Biochemist: The target is profilin from Streptomyces virginiae.

Target sequence: MDRAAAELRRALAASSCVAQAEILRTDGTARCSTGRFLTTVQEGRRLVRVFDEPADALAHGILVGGRTYAVAEANGHVVHGSHADTGVVAVKCPPFVIVGLYTEGQRPADVVLALDRLAALITSHLQPPGGE

Starting minibinder: PSPEERERRLRALLRAVRAGDPEESERLFREMVRASGSPFAAEFLESFLEALREGDIEKMILIAAMYFVSN

Structural biologist: Every structure here is a model, and every binding outcome is predicted from it rather than measured.

Biochemist: What does F44→L do, in the binder's third helix?

Structural biologist: Computed binding stays about level. Leucine rests against the target's T34 just as phenylalanine does, so the ring seems dispensable. The starting design remains the reference for comparison.

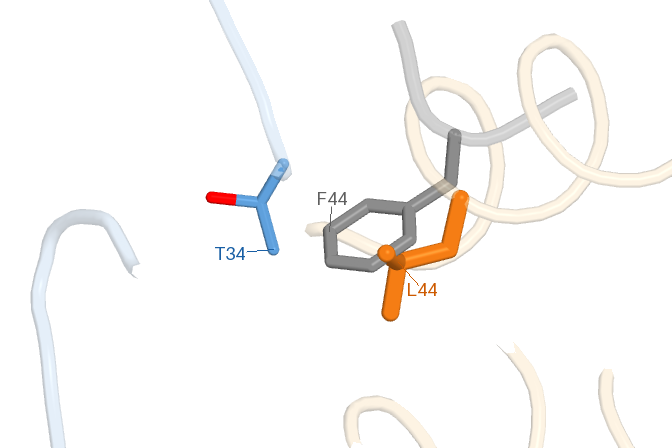
F44→L beside the target's T34, with the old side chain gray, the new one orange and target residues blue. The close-ups each come from a single predicted structure, whose polar contacts are dashed; only those that persist from model to model count as bonds in the text.

Biochemist: What about R6→F, R18→L and E58→W together?

Structural biologist: Computed binding goes down, and we keep the reference. There, R6 touches the target's L12, R18 hydrogen-bonds to the backbone of its H125, and E58 forms a salt bridge with its R31. Hydrophobic side chains cannot make those polar bonds, but the mutant has no reliable docked position, and no single substitution can be blamed.

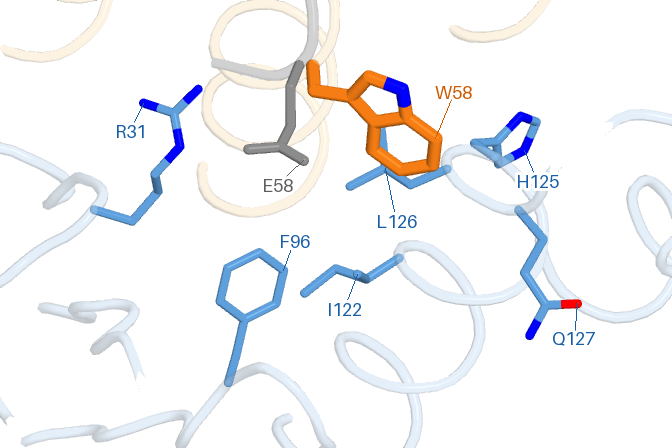
E58→W, overlaid on the earlier design's pose, near target residues R31, F96, H125 and L126.

Biochemist: And A65→L, in the fourth helix?

Structural biologist: Computed binding goes up sharply. Alanine reaches only the target's L121, whereas leucine also meets I122 and H125 on the same helix. It probably fills a hydrophobic space that a methyl group leaves open. This mutant becomes the reference.

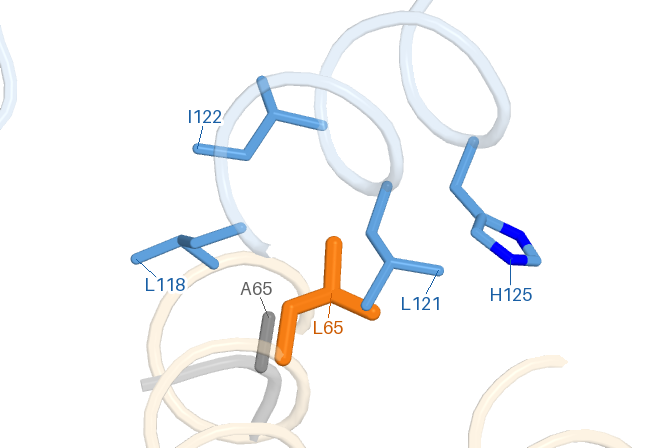
A65→L among target residues L118, L121, I122 and H125.

Biochemist: How does S70→F fare, near the end of that binder helix?

Structural biologist: It sends computed binding up. Serine only grazes the target's S15, S16 and V18, while phenylalanine settles against V18, A21, A114, L115 and L118. Covering that nonpolar patch seems to outweigh the binder's M66 losing touch with A21. F70 joins L65 in the reference.

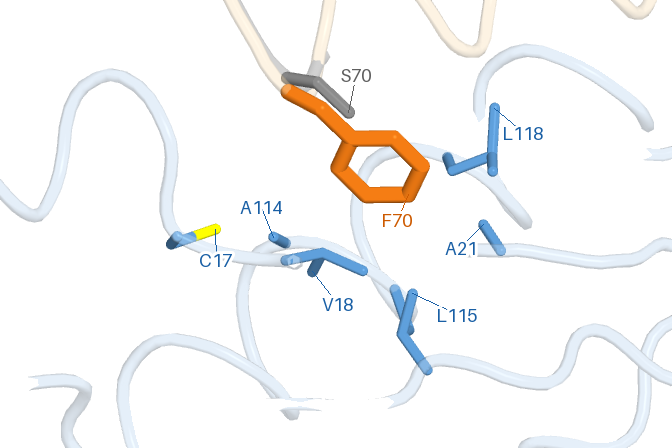
S70→F with target residues V18, A21, A114, L115 and L118.

Biochemist: What happens with R11→E, in the first helix?

Structural biologist: Computed binding hardly moves. Arginine has no consistent partner in the reference, and glutamate merely brushes the target's H125, which may be why reversing the charge matters so little. We keep arginine.

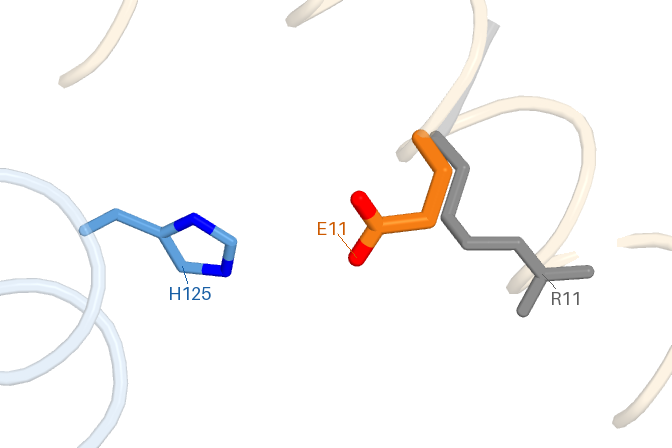
R11→E near the target's H125.

Biochemist: And K59→T, early in the fourth helix?

Structural biologist: Down goes computed binding, so lysine stays. It lies against C32 on a target strand, while the shorter threonine only skims R31. The binder's M66 regains the target's A21, but that apparently cannot make up for lysine's reach.

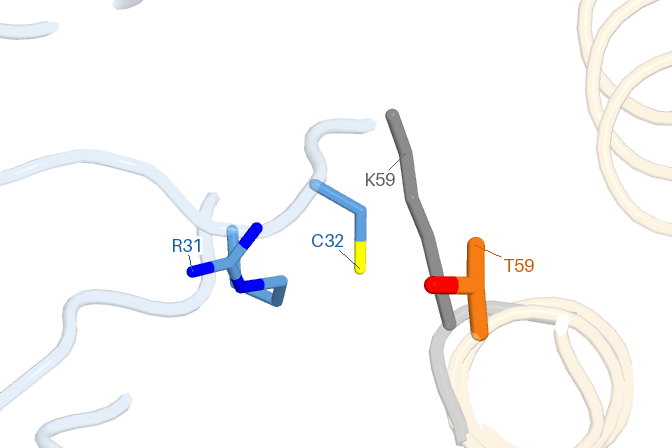
K59→T beside target residues R31 and C32.

Biochemist: What does L62→G do, one turn along?

Structural biologist: Computed binding goes down steeply. Leucine nestles among the target's I23, C32, F96, I122 and L126, where strands meet a helix, and glycine retains only faint contact. It likely leaves a cavity and may loosen the binder's helix too. Although the binder's I61 picks up the target's H125, the reference stands.

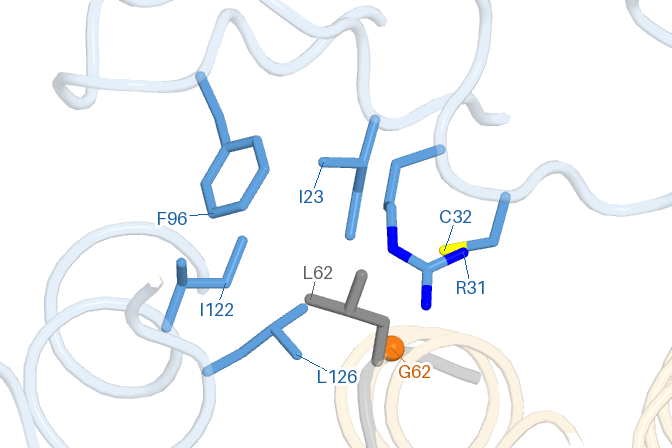
L62→G among target residues I23, C32, F96, I122 and L126.

Biochemist: How about L65→H?

Structural biologist: That takes computed binding a long way down. Leucine's contacts with the target's L121, I122 and H125 give way to an uncertain placement of the whole binder. I can only infer that a polar ring suits this largely greasy site poorly. Leucine stays.

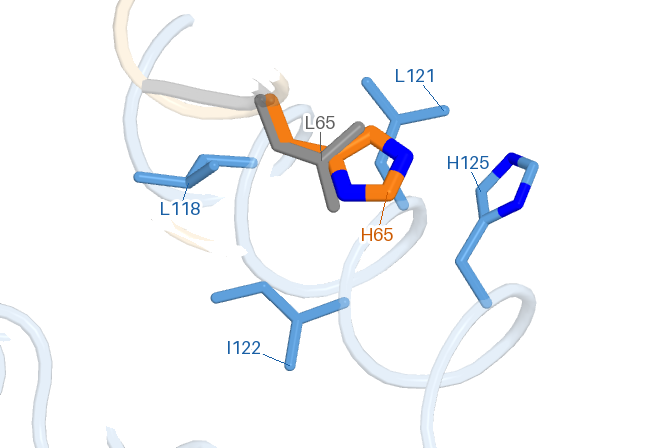
L65→H, overlaid on the earlier design's pose, with target residues L118, L121, I122 and H125.

Biochemist: And next door, M66→R?

Structural biologist: Computed binding goes down heavily, and methionine is retained. It fits between the target's I23, T34 and L118. The mutant cannot be placed with confidence, but burying a charge in those mostly nonpolar surroundings would plausibly be costly.

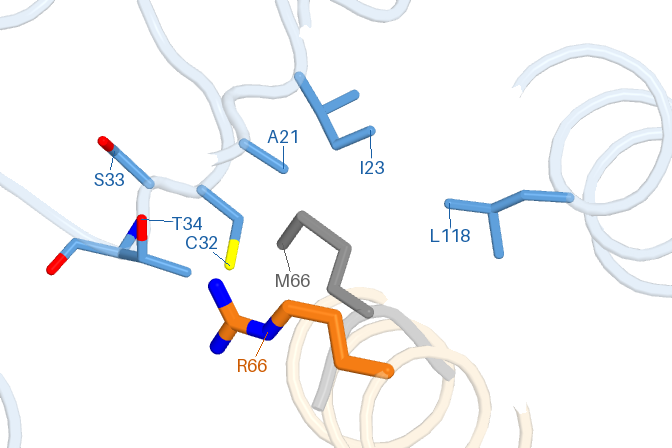
M66→R near target residues A21, I23, T34 and L118.

Biochemist: What comes of combining D56→E, E58→I and I61→W?

Structural biologist: Computed binding goes far down. E56 preserves the loop's salt bridge to the target's R31, but I58 can only lean on that arginine, giving up its own bridge and its contact with L126. W61 still meets L126. Elsewhere, the binder's R18 loses its hydrogen bond to H125, L62 leaves L126, and L65 leaves H125. The interface appears to shift, though the substitutions' effects cannot be separated. None is kept.

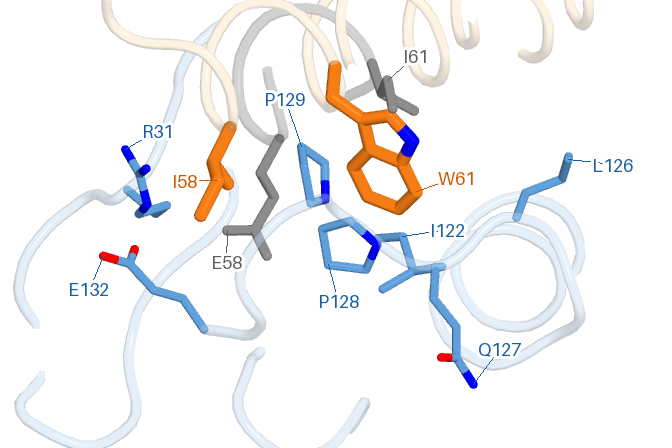
E58→I and I61→W near target residues R31, I122 and L126.

Biochemist: What about V69→S?

Structural biologist: Computed binding is essentially unchanged. Valine touches the target's A114, R117 and L118, and serine only L118. New contacts may compensate, including the binder's P39 against the target's L12 and a backbone hydrogen bond from F70 to the target's C17. The reference keeps valine.

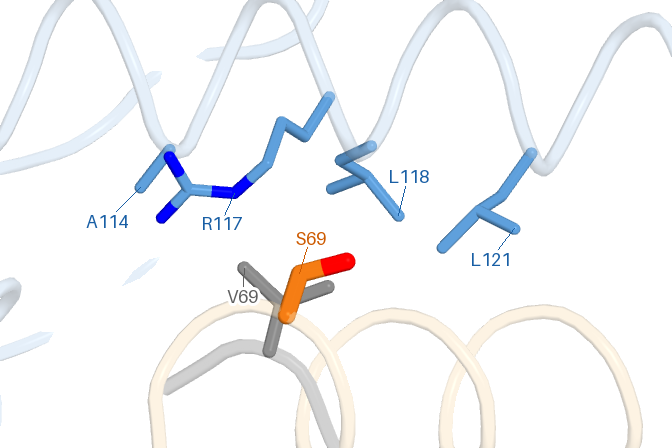
V69→S with target residues A114, R117, L118 and L121.

Biochemist: And V69→L?

Structural biologist: Here computed binding goes down. Leucine holds on to the target's R117 and L118 but trades A114 for L121. The contacts alone do not explain the drop, though with serine tolerated, room may be limited. Valine stays.

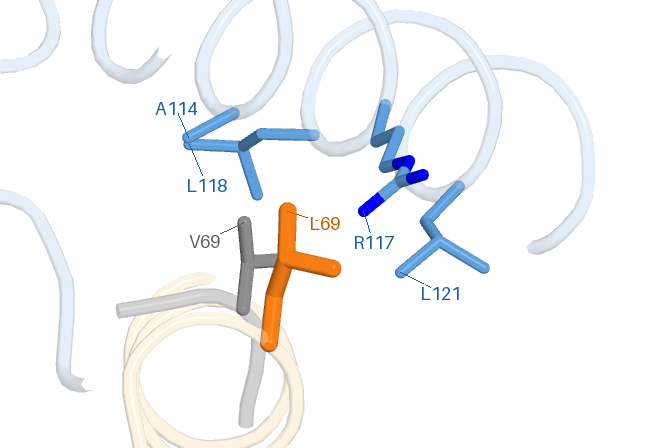
V69→L with target residues A114, R117, L118 and L121.

Biochemist: How does F44→N compare?

Structural biologist: Computed binding holds roughly steady, and so does the reference. Asparagine scarcely reaches the target's T34, where phenylalanine rests, while the binder's M66 gains the target's S33. As with leucine, this suggests that position 44 contributes little.

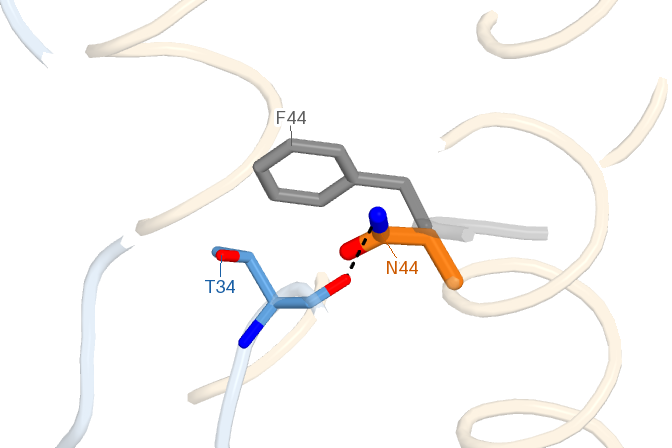
F44→N beside the target's T34.

Biochemist: What do F40→W, V69→R and F70→M do together?

Structural biologist: They bring computed binding down drastically and are not adopted. In the reference, F40 touches the target's A19, V69 sits on its helix around L118, and F70 covers the patch around V18 and L115. The mutant has no dependable pose. Crowding, a positive charge near the target's R117, or the missing ring at 70 could each contribute.

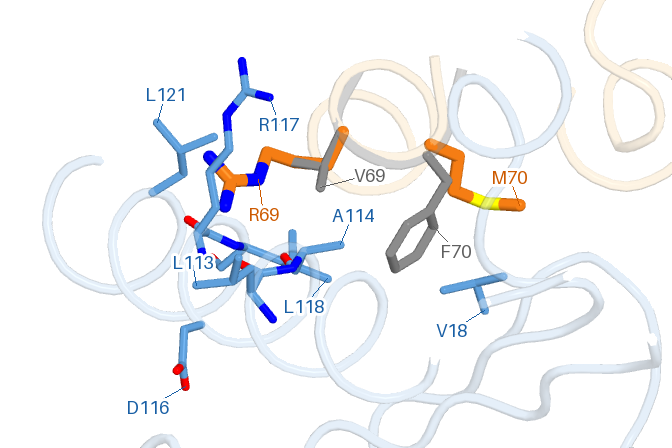
F70→M and V69→R, overlaid on the earlier design's pose, near target residues V18, A114, R117 and L118.

Biochemist: And L14→I, F44→Y and S47→V?

Structural biologist: Computed binding goes up, and this mutant becomes the reference. I14 keeps the contact with the target's H125, and Y44 the one with T34. In the third helix, S47's hydrogen bond to the backbone of the target's S33 is replaced by valine resting on T34. Snugger packing there may help, but no substitution can take the credit alone.

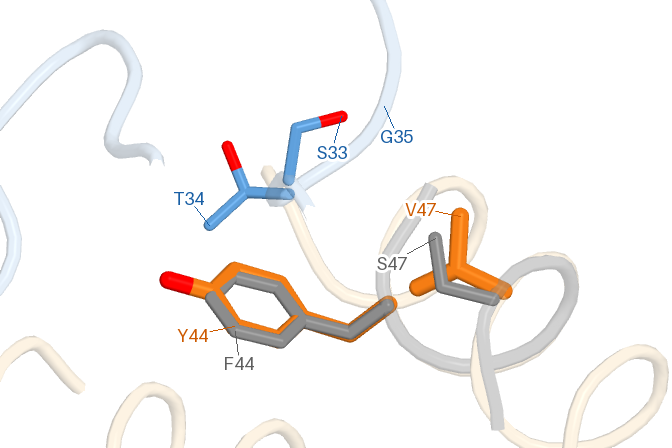
S47→V and F44→Y beside target residues S33, T34 and G35.

Biochemist: What about L65→F, V69→L and F70→Y?

Structural biologist: Computed binding goes down by a wide margin. On the target, F65 exchanges I122 for L118, L69 exchanges A114 for R117 and L121, and Y70 loses L115. The binder's I14, L62 and F68 also part from the target's H125, F96 and L121, respectively. Added bulk may push the surfaces out of register. V69→L is unfavorable by itself, but the others' shares are unknown. The reference holds.

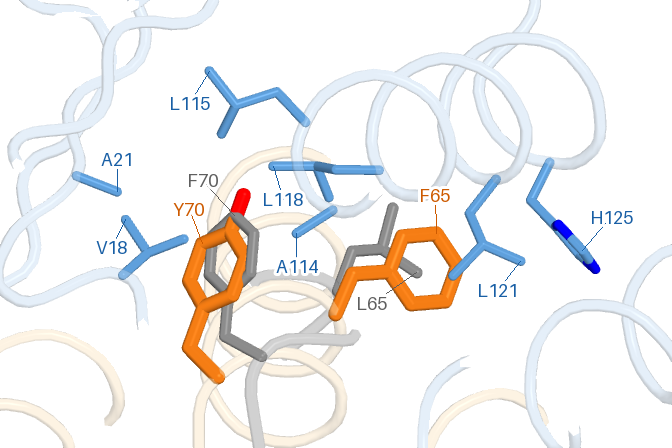
F70→Y and L65→F among target residues V18, A114, L115, L118, L121 and H125.

Biochemist: Which design comes out best overall?

Structural biologist: The one carrying L14→I, F44→Y, S47→V, A65→L and S70→F. Its computed binding is far above the start's, and its interface is modelled with confidence.

Final sequence: PSPEERERRLRALIRAVRAGDPEESERLFREMVRASGSPFAAEYLEVFLEALREGDIEKMILIALMYFVFN

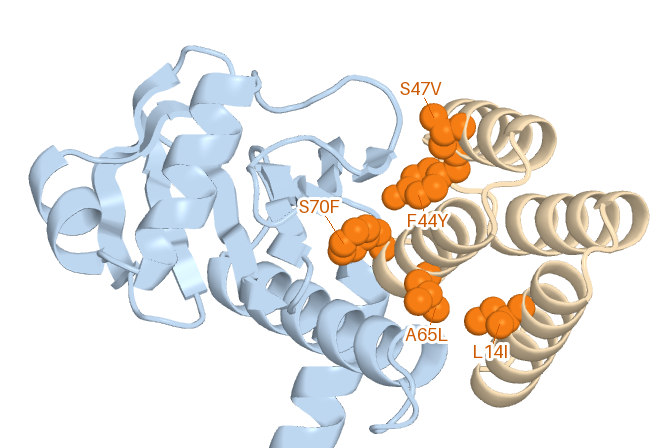
The final complex, with the target pale blue, the binder pale orange and side chains that differ from the start as orange spheres.

Biochemist: So what does this target want from a binder?

Structural biologist: The predictions favor a well-fitted hydrophobic face on the binder's fourth helix. That means leucine at 62 between the target's strands and helix, leucine at 65 against L121, I122 and H125, methionine at 66 by I23 and L118, and phenylalanine at 70 over the patch around V18 and L115.

Around that core, they favor lysine's reach at 59 and a small side chain at 69. The best design also keeps D56 and E58 paired with the target's R31, and R18 bonded to the backbone of its H125, though these are never changed singly. I14, Y44 and V47 are favored as a set, while positions 11 and 44 look tolerant.

The predictions argue against emptying position 62, putting polar or charged groups at 65 or 66, and enlarging 69. Hydrophobic bulk seems to pay only where the target leaves room for it.